Designing a minibinder against a Xanthomonas DUF4189 protein

A surface built largely from β-strands poses a mixed chemical problem. It offers backbone groups that need precisely placed hydrogen-bond partners, nonpolar side chains that can be shielded from water, and polar ones that are costly to bury. The target here, a DUF4189 domain-containing protein from Xanthomonas, presents such a surface to a 94-residue minibinder.

Target sequence: MSAPPPRPTGEWIKTWVAIVNADSTQEAWASSRMLSKEQAEDDALDQCRVAGYKGCTVTFTYRNQCVAISSPSSGATQGGIAGRADLAKAKSAAVGICKKNGGSGCSVIYSECSEPVFKKF

Starting binder: QKITFAKNFLNAFAKYIKEMRKKHGLSDEQVKRLLLILELYKEGKISRKEVREELIKIFKELGINYYDSGEEYDFSDDAAGFLILFLMAVPFLQ

In silico complex, binder last:
């Protein structure tokens, strides 16, 4: 008879990112690898508020994936955004969407993965 | 982490409306609501948060999937991506 498996010493927790925009600025703020949606939102809002901007608002959140945002240098498009399991694929997809929508000189301006973190008991 | 957007990214509002009408079926009445929401924002009568809430209502009427469920976002059909990028452009419509 075999021994029982060892008890786990922790757990993997999927993480969150929130992106916050504000009034009258080209800037946005992102949290990184937060343990809850609320923590992700509060962190990004705090970054925006500490920077002194009015109208800090969560634009969106994402979890357990890689997200990339692209922006054009010219052309009448909003850019591109994509979420994928793989960072390189997210970047490529975001650039592809920017070009598909009529952008020229599309490049990645944001990319990150909200990877799980190990939390000990 | 700070993200800085290119200015031309934010000047494509008319193209956003045209694309929403063509690809997502934005109605004349929805366009009127959107323009009113944006006019009120420019006049300082409503907040950016209120603009976001009203835009989400319009997108839900169109069947555009926007969610924060912790599931992988599906940006493959550009609908959710459109919502996000459109919301990011709102602060620069002055």
């Amino acid at each position: 008879m075999s021994a029982p498996p060892p008890r786990p010493t922790g757990e993997w927790i999927k993480t969150w990112v929130a992106i916050v925009n504000a009034d009258s600025t080209q800037e946005a703020w992102a949290s990184s690898r937060m343990l809850s949606k609320e923590q992700a939102e509060d962190d990004a809002l705090d970054q925006c508020r500490v920077a002194g901007y009015k109208g800090c608002t969560v634009t969106f959140t994402y979890r357990n994936q890689c997200v990339a945002i692209s922006s054009p240098s010219s052309g009448a498009t909003q850019g591109g955004i994509a979420g994928r399991a793989d960072l390189a694929k997210a970047k490529s997809a975001a650039v592809g969407i920017c070009k598909k929508n009529g952008g020229s000189g599309c490049s990645v301006i944001y990319s990150e993965c909200s990877e799980p973190v190990f939390k000990k008991f | 982490q700070k993200i800085t957007f290119a200015k031309n990214f934010l000047n494509a509002f008319a193209k956003y409306i045209k694309e929403m009408r063509k690809k997502h079926g934005l109605s004349d009445e929805q366009v009127k609501r959107l323009l009113l929401i944006l006019e009120l924002y420019k006049e300082g009568k409503i907040s950016r948060k209120e603009v976001r809430e009203e835009l989400i209502k319009i997108f839900k009427e169109l069947g555009i999937n926007y969610y924060d469920s912790g599931e992988e976002y599906d940006f493959s059909d550009d609908a959710a991506g459109f919502l996000i990028l459109f919301l990011m452009a709102v602060p620069f419509l002055q």

All structures and binding changes described here come from computation, not from measurement. Mutations are always in the binder. Each design is made from, and compared with, the reference: the best design so far, initially the starting binder.

What does F82K do in the binder's fourth helix? Predicted binding is about the same, and the reference stays. The phenylalanine rests against target Q78, whereas lysine only grazes Q78 and N101. Binder D68 also loses its packing against target K37. The ring seems to contribute little.

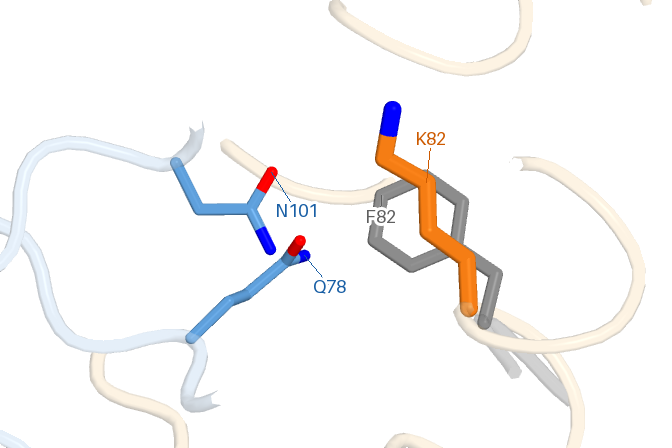
F82K near target Q78 and N101, with the old side chain gray, the new one orange and target residues blue. Here and below, any dashes link polar atoms that lie close in one sampled model; the description keeps to bonds found in a majority of the models.

How about E19F, in the first helix? The prediction hardly moves, so the mutation is not kept. Neither side chain holds a steady contact with the target, although D68 again slips off target K37. An added nonpolar group presumably needs a partner to be useful.

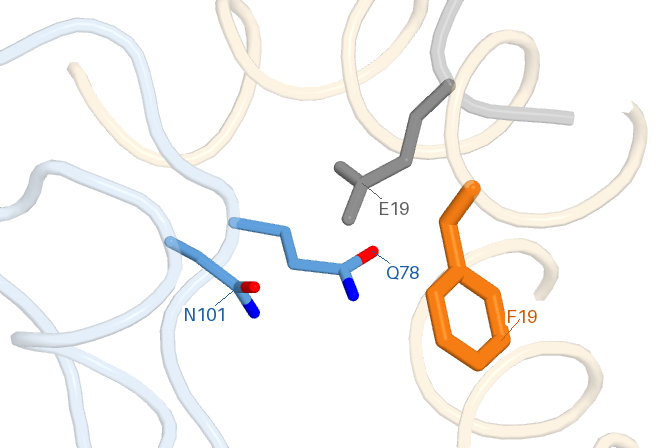
E19F, with target Q78 and N101.

What follows from I3E+N8V+R48Y? A large predicted loss, with no reliable pose. In the reference, binder I3 pairs backbones with target A28 and nestles among I19, A28, I109 and Y110. Binder N8 hydrogen-bonds to the backbone of target P72 and S73, and binder R48 to target T59. Burying a charge at position 3 is a plausible cause, but the effects cannot be separated.

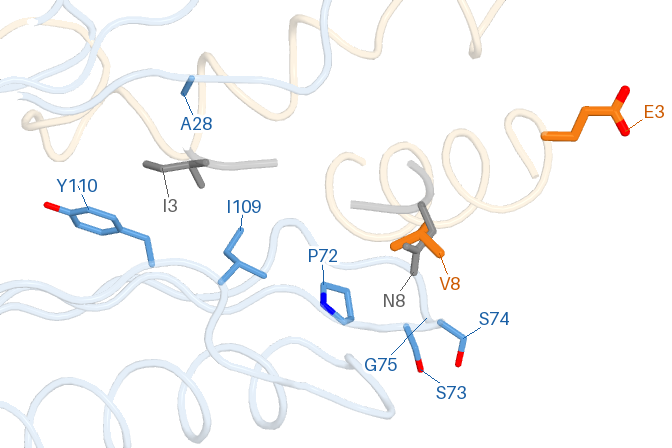
I3E and N8V overlaid on the earlier pose, near target A28, P72, S73 and Y110.

How does F82N compare? It leaves predicted binding essentially level and is not adopted. Packing on target Q78 gives way to a hydrogen bond with N101. Like lysine, asparagine suggests that this position tolerates polar side chains.

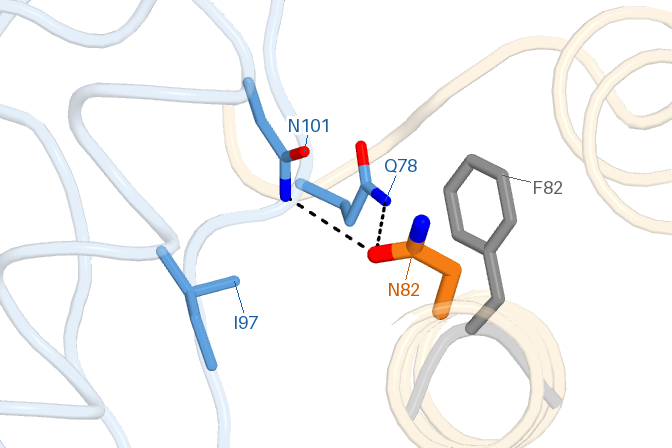
F82N beside target Q78, I97 and N101.

What happens with K2E+L85R+P91G? The predicted loss is large, and no dependable pose emerges. Binder K2 had formed a salt bridge with target E27, which glutamate would repel. Binder L85 lay against target Q78, G80 and I81, a poor spot for a bulky charge. Binder P91 touched target D23, and glycine could loosen its helix. Any of these might be responsible.

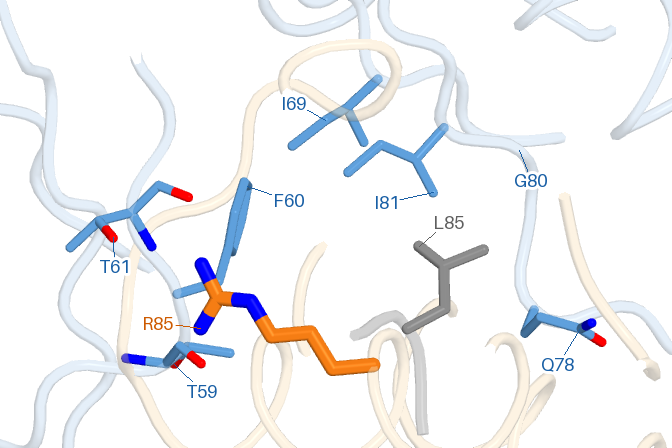
L85R overlaid on the earlier pose, near target Q78, G80 and I81.

Where does K49S+S69D+Y73M lead? To a predicted gain, making this design the reference. Binder D69 forms a salt bridge with target K37, replacing the one from binder D68. The backbone of binder M73 hydrogen-bonds to target Q65, which tyrosine only brushed, while position 49 gives up a faint contact with target T57. Binder F13 also settles against target Q78. The new polar pairings may help, but no mutation can be credited individually.

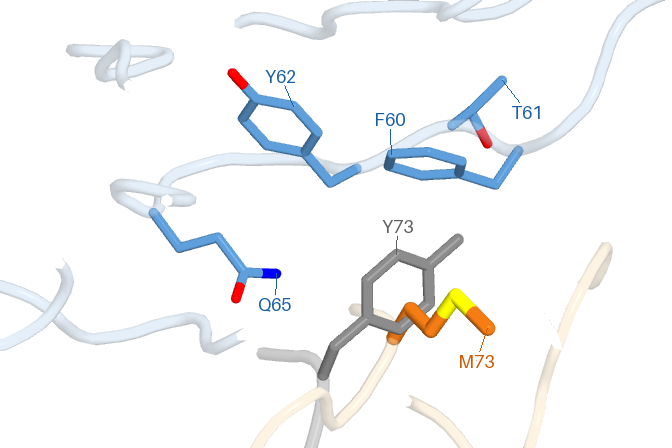
Y73M with target F60, T61, Y62 and Q65.

What is the effect of Q1N+Y16F+D69E? A predicted loss, accompanied by a shifted pose. Binder N1 keeps the backbone hydrogen bonds to target A30 and Q47 but no longer packs on Y110. Binder F16 loses tyrosine's contacts with target A76, T77 and Q78, and binder E69 scarcely reaches target K37. Chemically conservative mutations can evidently disturb the fit when combined.

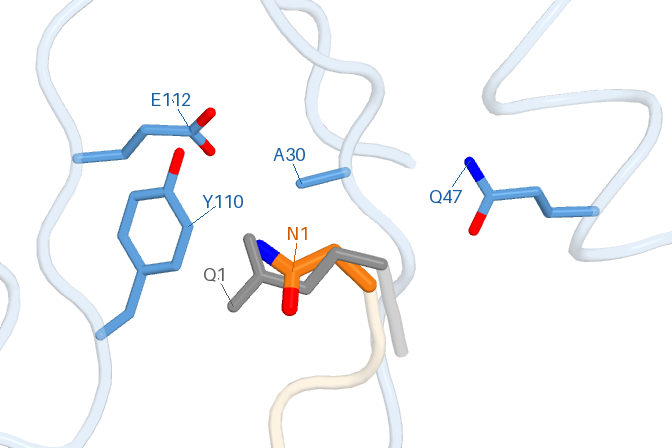
Q1N near target A30, Q47, Y110 and E112.

And N8L, in the first helix? It brings a predicted loss. Asparagine only skims target S73 in this reference, while leucine packs on S74 and binder F13 leaves target Q78. A nonpolar side chain may sit awkwardly against this serine-rich loop, despite making more contact.

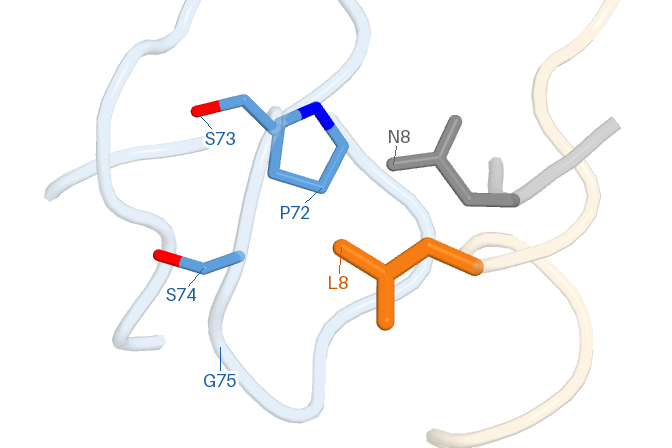
N8L beside target P72, S73, S74 and G75.

How does R48E+L87R+M88S fare? It shows a large predicted loss and cannot be placed with confidence. Binder R48 had only glancing contacts, but binder L87 covered target T59, and binder M88 covered target T59, F60 and I69. Putting charged and small polar groups over that largely nonpolar patch is a likely problem, though no mutation is isolated.

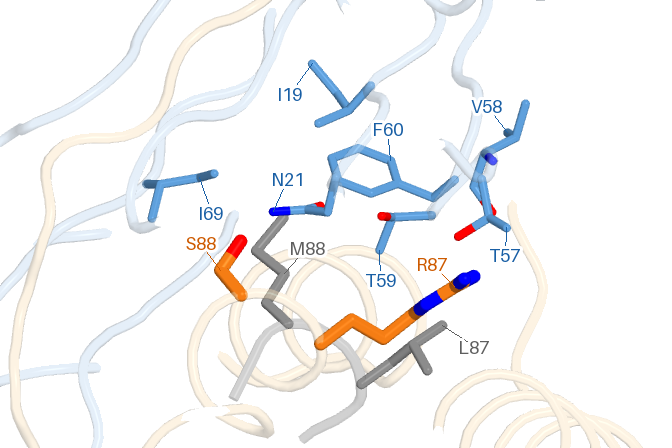
L87R and M88S overlaid on the earlier pose, near target T59, F60 and I69.

What comes of K2N+I3L+K7M, at the binder's N-terminal end? Again the model predicts a large loss. At position 2, the salt bridge with target E27 becomes a hydrogen bond. Binder L3 keeps its backbone pairing with target A28 but loses I19, and position 7 moves from target Q26 to Q78. Isoleucine's β-branched shape favors strands and may fit better, although the other mutations could matter as much.

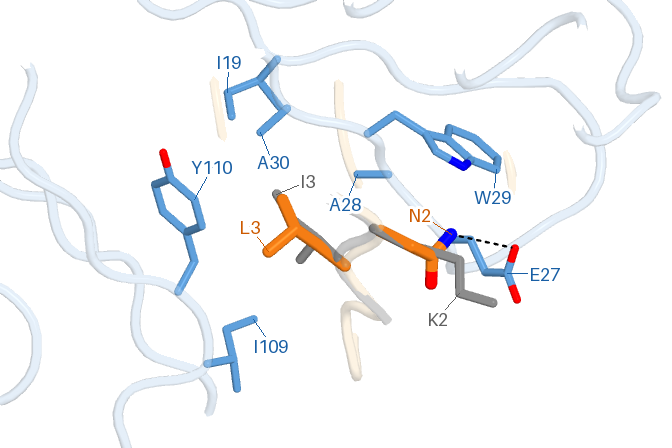
I3L and K2N with target I19, E27, A28, W29 and Y110.

What does I3S do by itself? It causes a large predicted loss and leaves the pose uncertain. Serine is too small and polar to replace isoleucine's packing against target I19, A28 and Y110. Its backbone could in principle still pair with A28, so the side chain appears to anchor the strand.

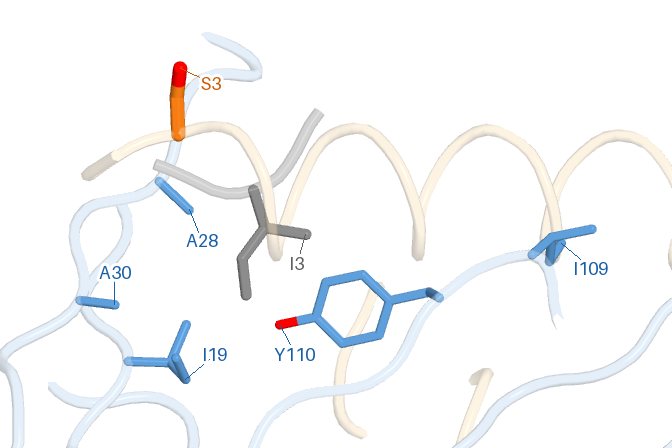
I3S among target I19, A28, A30, I109 and Y110.

How does the charge reversal K22E turn out? As a predicted loss. The loop lysine lightly touches target K100 and N101, and glutamate makes no lasting contact, despite being opposite in charge to K100. Instead, binder K23 comes close to that target lysine, while binder F9, F13 and M88 each lose a packing contact. The cost may arise indirectly, through rearrangement.

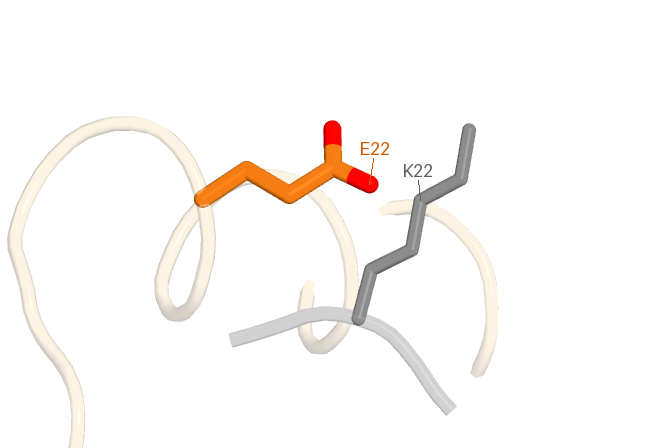
K22E, with the old binder overlaid on the new pose and no target residue near enough to draw.

What about R52M+E72W+F82L? The pose shifts, with a large predicted loss. Binder M52 packs on target T59 but cannot make arginine's hydrogen bond to the V58 backbone. Binder W72 exchanges a hydrogen bond with target N64 for packing on Q65 and A85, and binder L82 has no steady partner. Binder I84 and L85 also lose target F60 and I81, respectively. Given the earlier tolerance at 82, the other mutations are likelier causes.

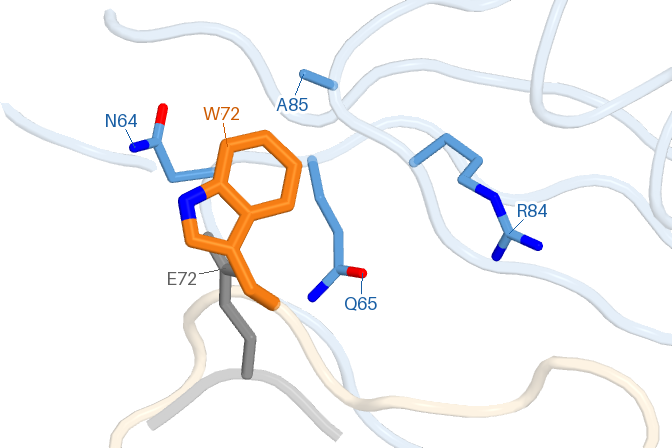
E72W near target N64, Q65, R84 and A85, with the old binder overlaid on the new pose.

What results from Q1E+H24Y+D78E? A predicted loss. Binder E1 retains glutamine's contacts but puts a negative charge near target E112, and binder Y24 loses histidine's hydrogen bond to target Q78. Binder E78 gains a salt bridge with target K100, which apparently does not offset the other changes.

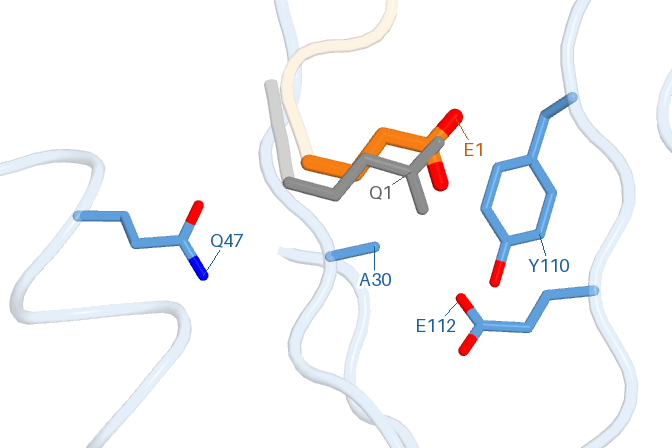
Q1E beside target A30, Q47, Y110 and E112.

Where does F5L+R52A+D69N leave the design? With a large predicted loss and no trustworthy pose. Binder F5 had packed on target I109 while pairing backbones with Q26, and leucine offers less surface. Alanine cannot supply binder R52's hydrogen bond to target V58, nor asparagine binder D69's salt bridge with target K37. Their separate costs are unknown.

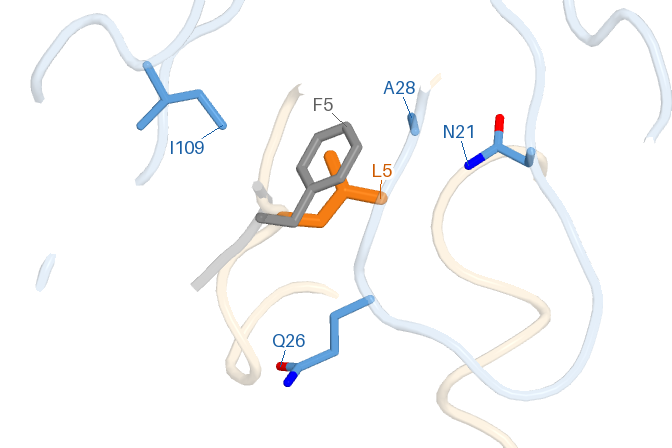
F5L near target N21, Q26, A28 and I109.

What does F13H change in the first helix? The outcome is a predicted loss. Phenylalanine packs against target Q78, but the smaller, more polar histidine finds no steady contact, and binder M88 leaves target T59. New contacts from binder R48 to target N21, A22 and D23 do not appear to compensate. Several other losing designs also lack the F13 contact, suggesting that it accompanies a favorable fit.

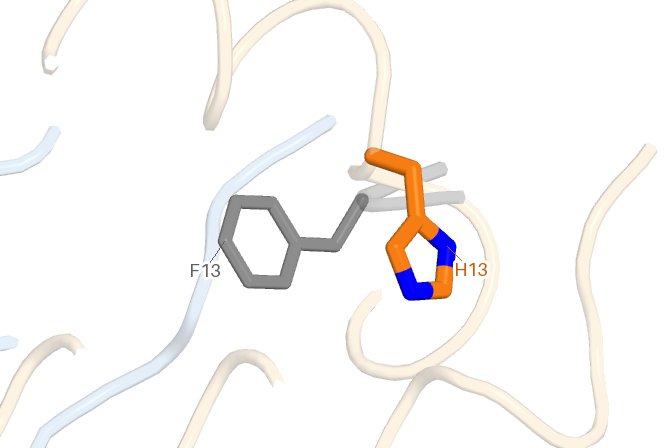
F13H, with the old binder overlaid on the new pose and no target residue within drawing range.

How does F82Y+L85I+F92Y perform? It registers a large predicted loss. Yet binder Y82 hydrogen-bonds to target N101, binder Y92 hydrogen-bonds to the backbone of target Q26, and binder I85 adds target Q78 to its packing on G80 and I81. These contacts do not explain the result. One possible clue is that binder F9 and F13 lose target P72 and Q78, respectively.

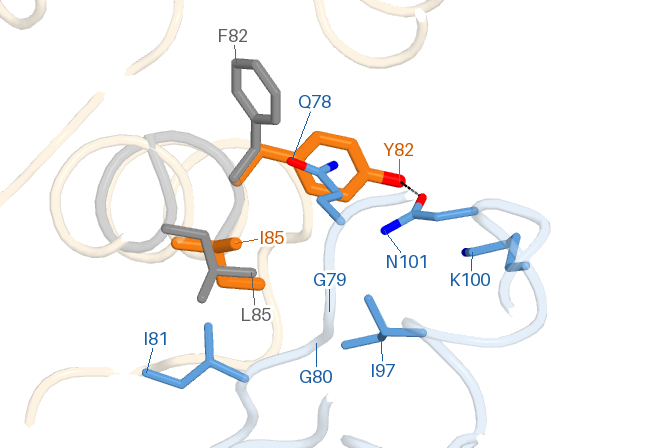
L85I and F82Y with target Q78, G80, I81 and N101.

What does R48L do in the third helix? It gives a predicted gain and becomes the reference. Arginine only brushes target N21, D23, T57 and T59, whereas leucine packs against N21, A22 and T57. The backbones of binder A12 and F13 also gain hydrogen bonds to target T77, although binder M88 leaves target T59. A compact nonpolar side chain probably seats better here than a long, charged one. Tyrosine and glutamate appear only alongside other mutations, so their own effects remain unknown.

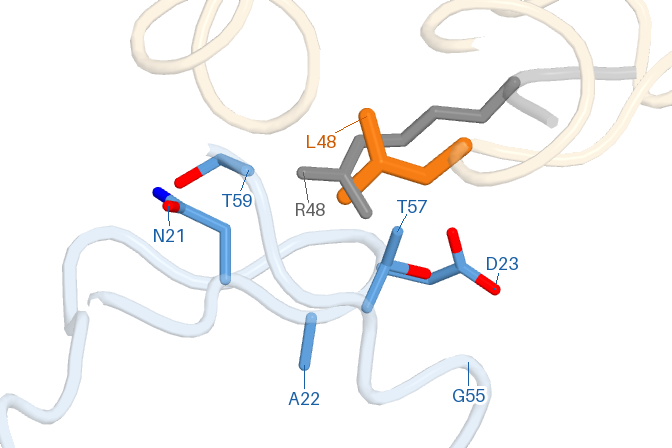
R48L among target N21, A22, D23, T57 and T59.

The best design overall carries R48L+K49S+S69D+Y73M. It shows a large predicted gain over the starting binder, and its interface is modelled with confidence.

Final binder: QKITFAKNFLNAFAKYIKEMRKKHGLSDEQVKRLLLILELYKEGKISLSEVREELIKIFKELGINYYDDGEEMDFSDDAAGFLILFLMAVPFLQ

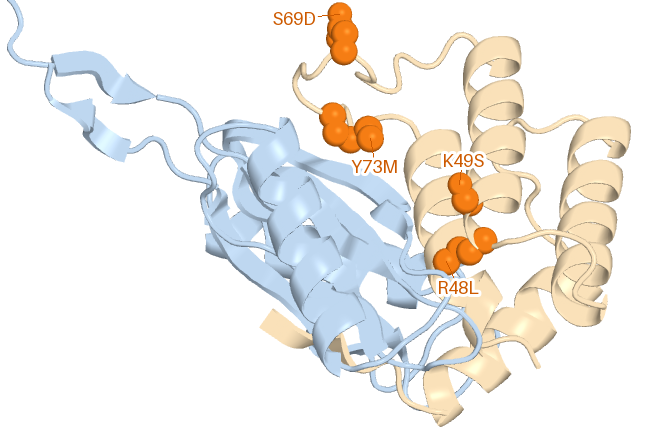
The final complex, with the target pale blue, the binder pale orange and side chains that differ from the start as orange spheres.

What, then, does this target want? The predictions favor a binder strand whose positions 1, 3 and 5 pair with the backbone of target A30, A28 and Q26. Isoleucine at binder position 3, against target I19 and Y110, is the clearest requirement. Single mutations also support leucine at 48 against target N21, A22 and T57, phenylalanine at 13 against target Q78, asparagine over leucine at 8, and lysine over glutamate at 22.

Combined mutations give weaker support for keeping binder L85, L87 and M88 nonpolar over the target surface around T59, F60, I69 and I81. The same caution applies to binder K2 beside target E27, binder F5 on target I109, binder R52 at the target V58 backbone and binder E72 at target N64. Binder D69 and M73 belong to a favorable combination, but their contacts do not persist in the final model. Binder positions 19 and 82 tolerate the single mutations tried.

The predictions argue against small polar side chains at the strand anchor and, more tentatively, against charges on the nonpolar patch or acids facing target E27 and E112. They also caution against judging a mutation by its new hydrogen bond or salt bridge alone, since the packing elsewhere has to survive.